Side-chain swaps in a minibinder for a Flavobacteriales DUF4783 protein

The target was a DUF4783 domain-containing protein from a Flavobacteriales bacterium.

Target sequence: MARFLRNDTLATMKKLASIILSLCFALSIGFAQNANETINSAIKLGNYKELSKLFDTKVELTIASKEASYSKAQAELIVKDFFAKDKVTNYQVIHQGKSPDGAQYAIGTLTTSTNSYRTYVLTKDVNGSLRIQQLRFETNE

Starting binder sequence: DPEEEYERRRRRFKRMFYRRQRRLWRAYQRMYRRYKESGGGSEEEEERAREMFSMMMDYLHMMFAMMMQPQ

Folding the sequences together gives this model.
Amino acid sequence: MARFLRNDTLATMKKLASIILSLCFALSIGFAQNANETINSAIKLGNYKELSKLFDTKVELTIASKEASYSKAQAELIVKDFFAKDKVTNYQVIHQGKSPDGAQYAIGTLTTSTNSYRTYVLTKDVNGSLRIQQLRFETNE
Amino acid sequence: DPEEEYERRRRRFKRMFYRRQRRLWRAYQRMYRRYKESGGGSEEEEERAREMFSMMMDYLHMMFAMMMQPQ
Repeated sequence: MARFLRNDTLATMKKLASIILSLCFALSIGFAQNANETINSAIKLGNYKELSKLFDTKVELTIASKEASYSKAQAELIVKDFFAKDKVTNYQVIHQGKSPDGAQYAIGTLTTSTNSYRTYVLTKDVNGSLRIQQLRFETNE
Repeated sequence: DPEEEYERRRRRFKRMFYRRQRRLWRAYQRMYRRYKESGGGSEEEEERAREMFSMMMDYLHMMFAMMMQPQ
């Protein structure tokens, strides 16, 4: 009697664990989508504070032709200065994809009052949170 | 030094990767301009150009990930 109840309980627990894992996976997908929308909105609005919240501890940053790796704090200041000097008027994502290594990338155009840029945003999941690894704003020329 | 050699190879592949990305981007921009100049183009033709660009970008990222795998 007790052994039969334990087998039924174990099968039920395995089913519940599978359901819980599926729900956790679905929630993780939802959080990744929200983070991408947050990145897009922050760039569109020139909101350097919101954008920098999603920076990893180090970020490869390219603005025009200057490429370097910066700490999160340094990258925030650089992006703040960029948005202050050149007002964003439009940001459009042309393509989003996922690399085999799990990185996500978005390629698009950033239009400012003075220039047009090709954009490249690379993100990765770091401990369950989507973090910006690379941010590139390259002039189209 | 094996570690230094790996980093030099990684930097070379990364430069090639971004050079290829820029070439694809310029090709897409030329097609987009042609569609606009031909009287605004059909939305269908514009979407086809974007789909081609997207497919080629995904392929490029796949090739780069394979090339950066440890030997």

All structures, and the effects of all swaps on binding, were predicted by computation rather than measured.

In the first trial, swapping the binder's Tyr18 to Phe and Glu45 to Leu gave a lower predicted affinity than the starting design, which remained the reference, or best design so far. Phe18 still lay against the target's Tyr120 and Arg136, but without a hydroxyl it lost the hydrogen bond to Gln134. Position 45 made no lasting target contact, so that lost bond was a plausible cause.

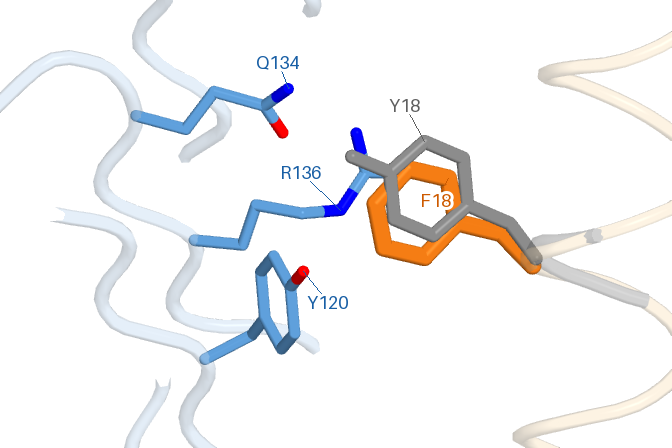
Tyr18 to Phe, with the old side chain in gray, the new one in orange and the target's Tyr120, Gln134 and Arg136 in blue. Each close-up shows one of several predicted models, with close polar atoms joined by dashes; only those that persist from model to model count as bonds in the text.

The second trial, Tyr18 to Met with Ser54 to Asp, was a large setback for predicted binding. The swaps removed an aromatic ring from beside the target's Tyr120 and put a charge where serine had hydrogen-bonded to the target's His95. Either could have mattered, but the variant could not be placed reliably, leaving its contacts unknown.

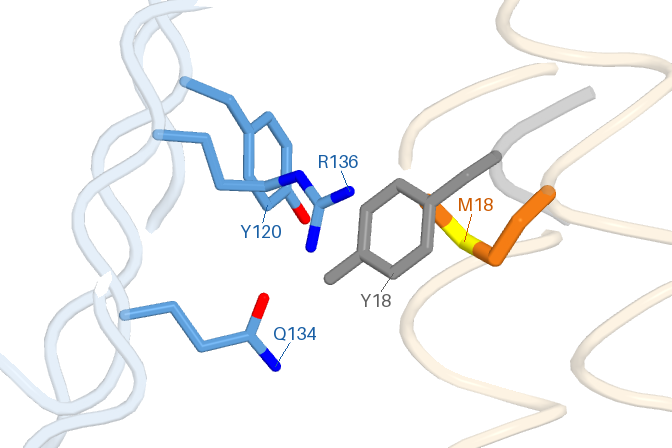
Tyr18 to Met, laid onto the reference pose, near the target's Tyr120, Gln134 and Arg136.

With Tyr18 to Phe, Met31 to Ala and Ser54 to Gly in the third trial, predicted binding deteriorated sharply. No dependable arrangement of the complex emerged. The binder's Met31 had not been in steady contact with the target, so any effect of shortening it was probably indirect.

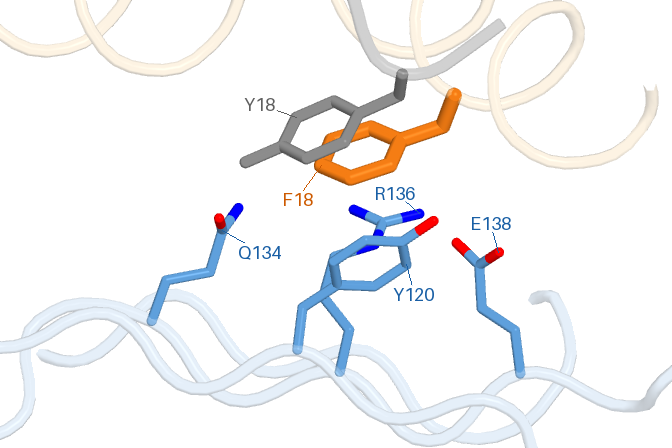
Tyr18 to Phe beside the target's Tyr120, Gln134, Arg136 and Glu138.

Engineered into the reference in the fourth trial, Tyr18 to Phe, Glu46 to Val and Ser54 to Gly tightened predicted binding, and this variant became the reference. Phe18 kept its packing against the target's Tyr120 and Arg136, while Val46 stayed off the interface. Where Ser54 had rested against and hydrogen-bonded to the target's His95, Gly54 made a backbone hydrogen bond, perhaps because the helix could approach more closely. The binder's Arg10 also gained a salt bridge to the target's Glu60. This variant differed from the third only at positions 31 and 46, suggesting that residues outside the interface mattered too.

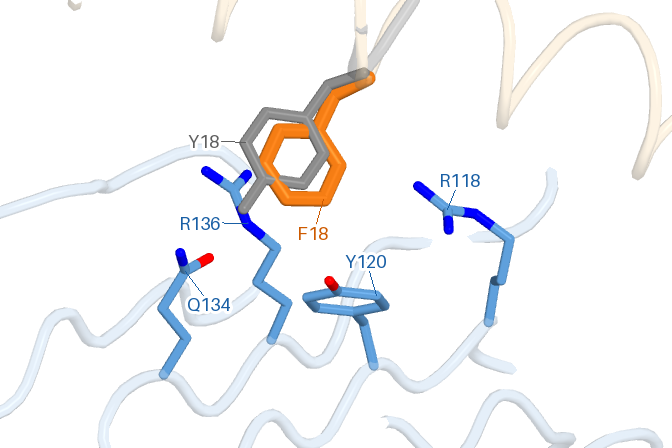
Tyr18 to Phe among the target's Arg118, Tyr120, Gln134 and Arg136.

In the fifth trial, Gln21 to Phe and Met52 to Glu gave an improved predicted affinity, and both were carried into a new reference. Gln21 had touched the target's Arg118 and Tyr120 and hydrogen-bonded to the arginine. Phe21 gave up that bond but kept both neighbors and reached the target's Ile107 as well. A nonpolar ring plausibly suited this patch better than an amide, although a contribution from Glu52, outside the interface, could not be excluded.

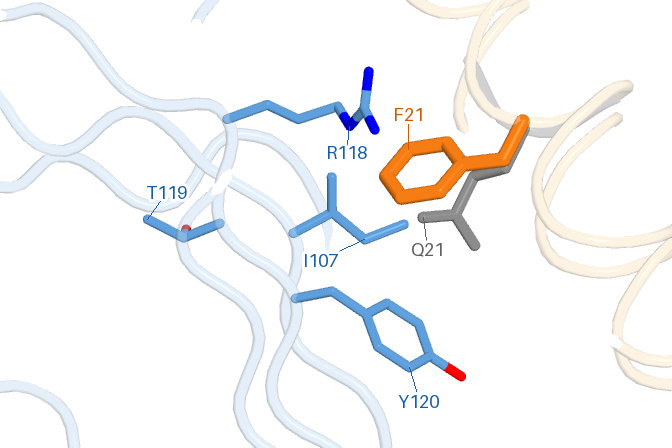
Gln21 to Phe, with the old binder laid onto the new pose, near the target's Ile107, Arg118 and Tyr120.

The sixth trial, Glu45 to Leu with Met55 to Arg, was a neutral change for predicted binding, and the reference stood. Both positions lay on the binder's second helix and engaged the target neither before nor after, which probably explained their tolerance of altered charge.

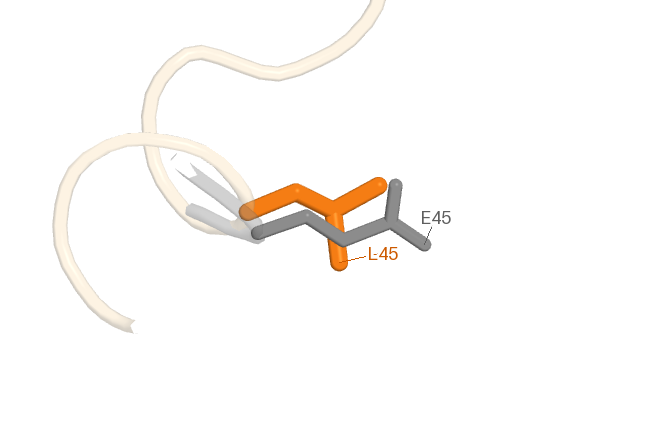
Glu45 to Leu, with no target residue near enough to be drawn.

For Asp1 to Ser, Ser42 to Ala and Glu45 to Leu in the seventh trial, predicted binding held steady, and none was kept. Positions 1 and 42 sat in loops and, like 45, had no regular partner on the target. Leu45 had now appeared in two neutral variants, making it a less likely cause of the first trial's loss.

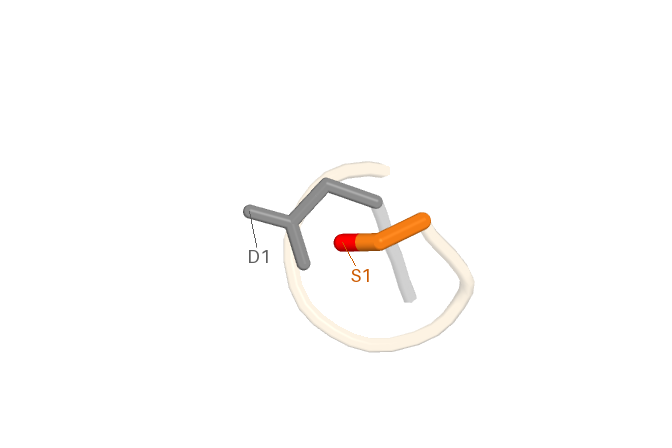
Asp1 to Ser, with no target residue within drawing range.

Built into the reference in the eighth trial, Trp25 to Tyr and Gly54 to Ser greatly loosened predicted binding, and no trustworthy pose was found. Trp25 had spread across the target's Ile94, Ile107, Gly108 and Arg118 while hydrogen-bonding to Asn140. Tyrosine may have been too small to cover that surface, but the return of serine beside the target's His95 could also have been responsible.

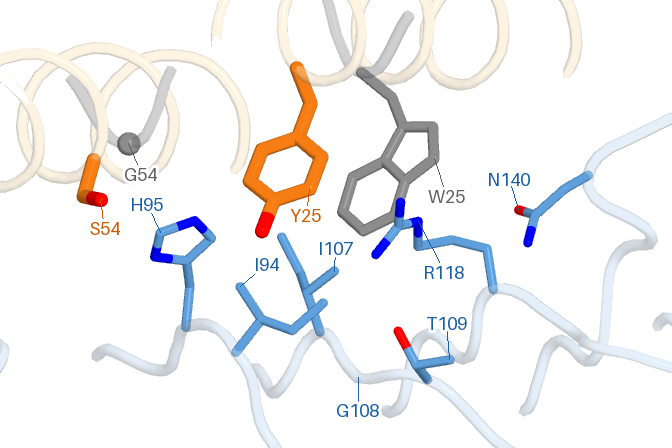
Trp25 to Tyr and Gly54 to Ser with the target's Ile94, His95, Ile107, Arg118 and Asn140.

In the ninth trial, Phe18 to Tyr and Gly54 to Ser gave a severely compromised predicted affinity. Both restored residues recovered their original hydrogen bonds, to the target's Gln134 and His95 respectively. However, the binder's Arg26 and Arg50 lost theirs to the target backbone at Glu141 and Ile94. The added bulk may have disturbed the seating of the helices, costing more than the recovered bonds supplied.

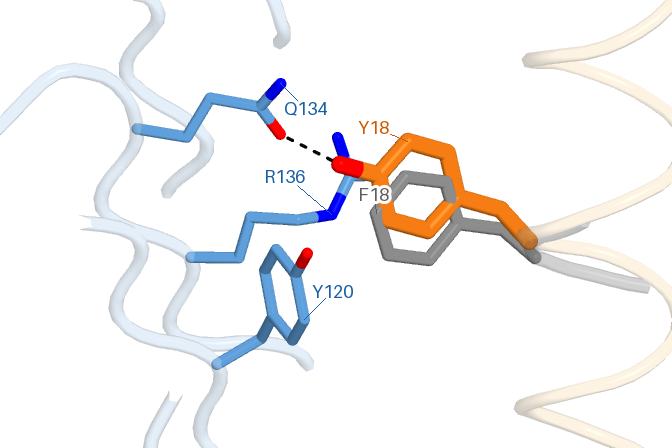
Phe18 to Tyr next to the target's Tyr120, Gln134 and Arg136.

The tenth trial, combining Arg10 to Phe, Glu47 to Asn and Glu51 to Asp, was neutral for predicted binding and was not adopted. Phe10 abandoned the salt bridge to the target's Glu60, while positions 47 and 51 remained out of contact. The bridge seemed dispensable, perhaps because the binder's Lys14 paired with the same glutamate.

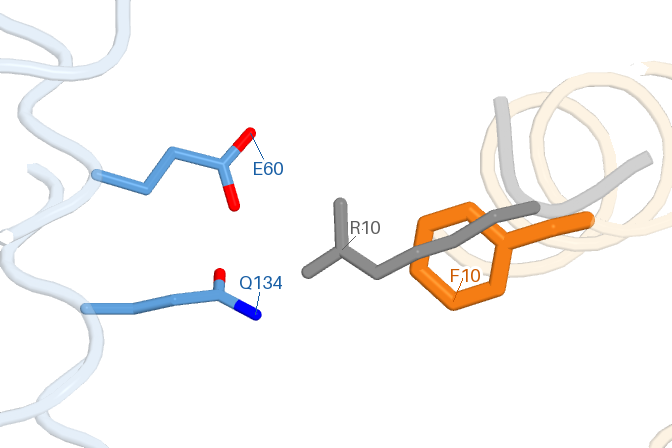
Arg10 to Phe near the target's Glu60 and Gln134.

With Phe21 to Gln, Val46 to Glu and Gly54 to Ser in the eleventh trial, predicted binding deteriorated greatly. Gln21 regained its hydrogen bond to the target's Arg118 but no longer reached Ile107, and position 46 still had no partner. As in the ninth trial, Ser54 leaned on the target's His95 while the binder's Arg26 and Arg50 lost their bonds to the target backbone. The repetition cast suspicion on serine without isolating it.

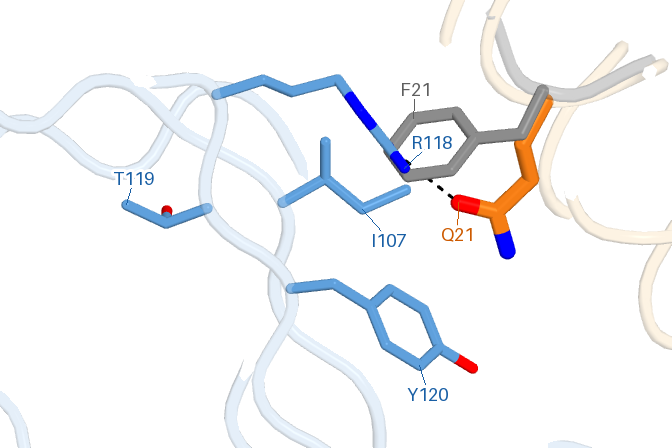
Phe21 to Gln beside the target's Ile107, Arg118 and Tyr120.

Introduced together in the twelfth trial, Glu44 to Leu, Arg50 to Glu and Phe53 to Leu loosened predicted binding drastically, leaving the pose uncertain. Position 44 had been clear of the target, but Arg50 had lain along the target's Ile94 and bonded to its backbone, and Phe53 had covered Ile94 and Ile107. Glutamate could not donate such a hydrogen bond and leucine offered less surface, so either swap might have undermined this patch.

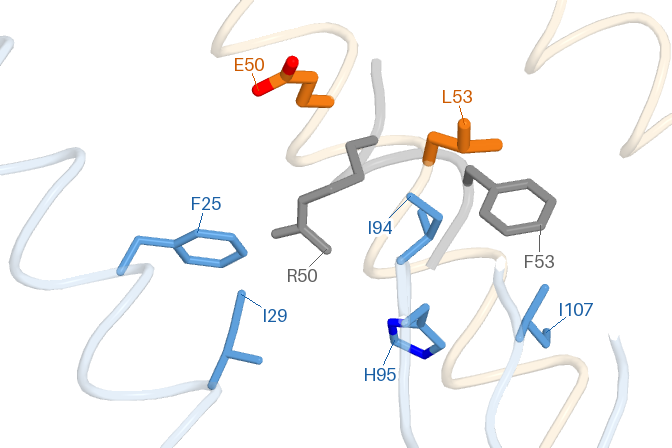
Arg50 to Glu and Phe53 to Leu, laid onto the reference pose, near the target's Ile94, His95 and Ile107.

In the thirteenth trial, Arg20 to Met and Met62 to Arg left predicted affinity conserved and the reference unchanged. Position 20 made no lasting contact, and Arg62 rested on the target's Pro100 as methionine had. The aliphatic stem of arginine probably supplied enough nonpolar surface for this loop.

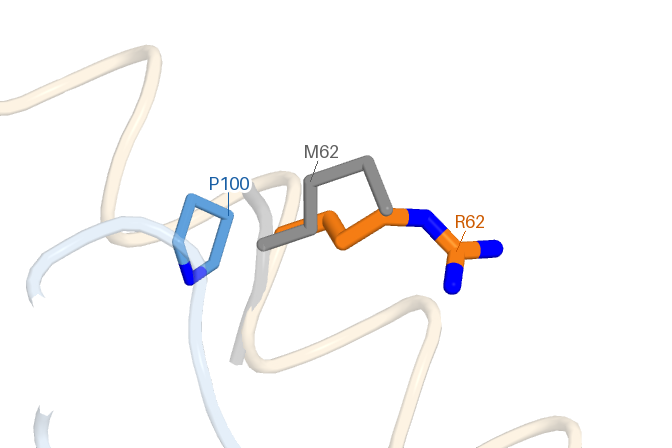
Met62 to Arg beside the target's Pro100.

The fourteenth trial, Lys14 to Arg with Gly54 to Ala, was a neutral change for predicted binding, and neither swap was retained. Arg14 preserved lysine's salt bridges to the target's Glu60 and Glu67. Ala54 exchanged the backbone hydrogen bond for packing against the target's His95, suggesting that there was room for a methyl group.

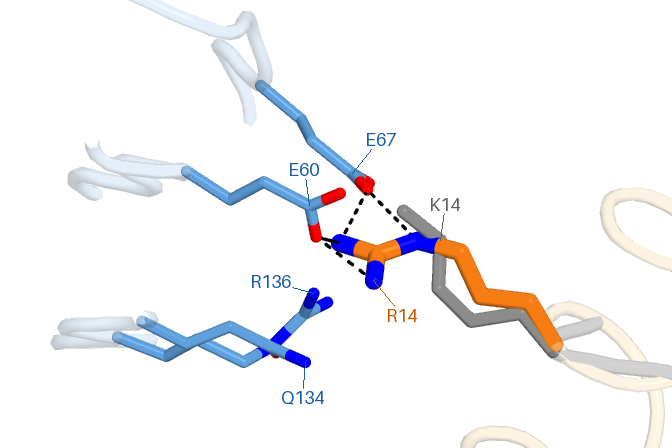
Lys14 to Arg, with the old binder laid onto the new pose, near the target's Glu60, Glu67 and Arg136.

For Arg10 to Lys and Arg50 to Thr in the fifteenth trial, predicted binding fell steeply, and the binder found no well-defined placement. Because position 10 had earlier tolerated phenylalanine, position 50 was the likelier cause. Short, branched threonine probably could not match arginine's reach to the target's Ile94.

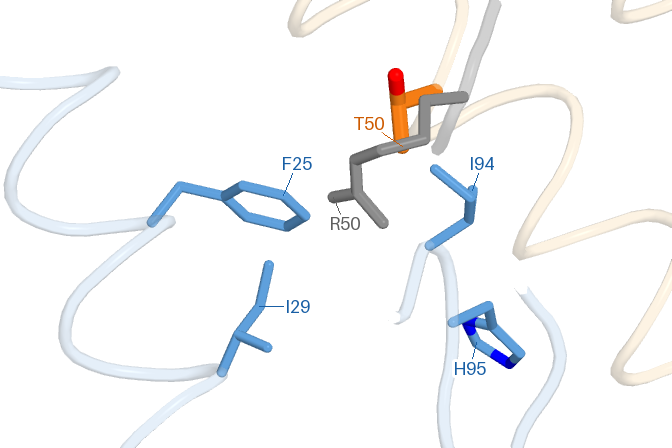
Arg50 to Thr, laid onto the reference pose, near the target's Phe25, Ile29, Ile94 and His95.

Engineered into the reference in the sixteenth trial, Phe18 to Leu, Arg50 to Lys and Ala65 to Gly greatly loosened predicted binding. The new contacts could not be modelled reliably. Lysine kept the charge at position 50 but lacked arginine's broad hydrogen-bonding group. Losing the ring beside the target's Tyr120, or placing flexible glycine in the helix beside the target's Asp101, could also have contributed.

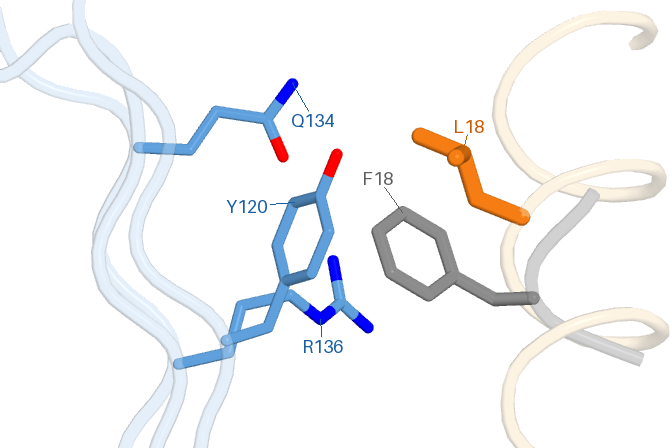
Phe18 to Leu, laid onto the reference pose, near the target's Tyr120, Gln134 and Arg136.

In the seventeenth trial, Arg10 to Lys, Gln29 to Glu and Arg50 to Tyr gave a much lower predicted affinity. Lys10 lost the bridge to the target's Glu60, and position 29 only grazed the target in either form. Tyr50 still touched the target's Ile94 but made no bond to its backbone. The pose shifted, and the binder's Phe21 parted from the target's Tyr120, suggesting that packing alone at position 50 was not enough.

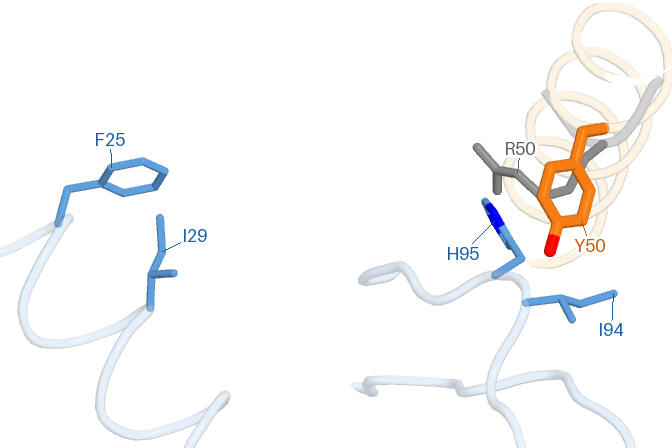
Arg50 to Tyr with the target's Phe25, Ile29, Ile94 and His95.

The eighteenth trial, combining Arg10 to Glu, Trp25 to Arg and Met57 to Arg, was a major setback for predicted binding and yielded no credible pose. Trp25 and Met57 had both covered the target's Ile107, where burying charges would probably be costly. Glu10 may also have been repelled by the target's Glu60.

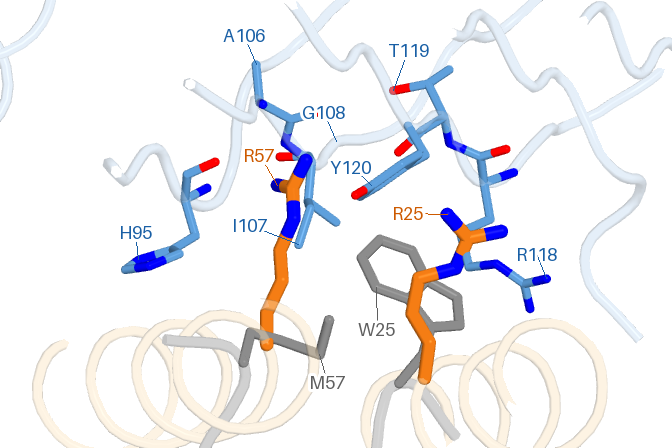
Trp25 to Arg and Met57 to Arg, laid onto the reference pose, near the target's His95, Ile107, Arg118 and Tyr120.

The best design overall came from the fifth trial and was predicted to bind far better than the start. It carried Tyr18 to Phe, Gln21 to Phe, Glu46 to Val, Met52 to Glu and Ser54 to Gly.

Final binder sequence: DPEEEYERRRRRFKRMFFRRFRRLWRAYQRMYRRYKESGGGSEEEVERAREEFGMMMDYLHMMFAMMMQPQ

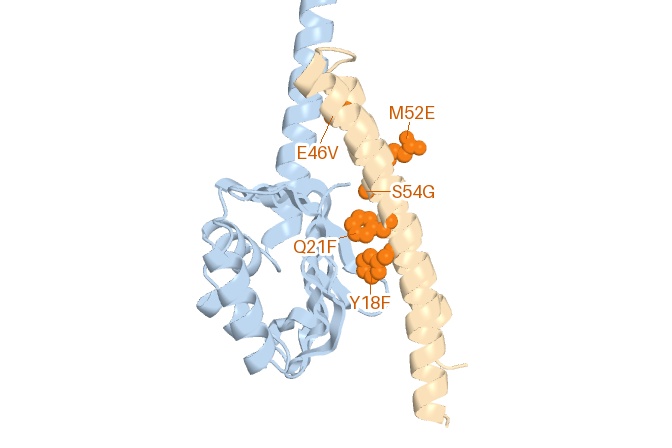
The final complex, with the target in pale blue, the binder in pale orange and the side chains that differ from the start as orange spheres.

The predictions favored a binder that covered the target's strands around Ile94, Ile107 and Tyr120 with large nonpolar side chains: Phe18, Phe21 and Trp25 from its first helix, and Phe53 and Met57 from its second. They also favored arginine at binder position 50, bonded to the target backbone, and glycine or alanine at 54, facing the target's His95. Lysine or arginine at 14 paired with the target's Glu60 and Glu67. The binder's Asp58 and His61 supplied further hydrogen bonds but were never varied.

Since swaps always came in groups, these preferences remained inferences, and Phe18 appeared in an improvement only alongside Val46 and Gly54. Binder positions 10 and 62 tolerated quite different side chains, as did many outside the interface. The changes the predictions argued against were replacing Arg50, returning serine to position 54, shrinking the central aromatic residues and placing charge over the target's Ile107.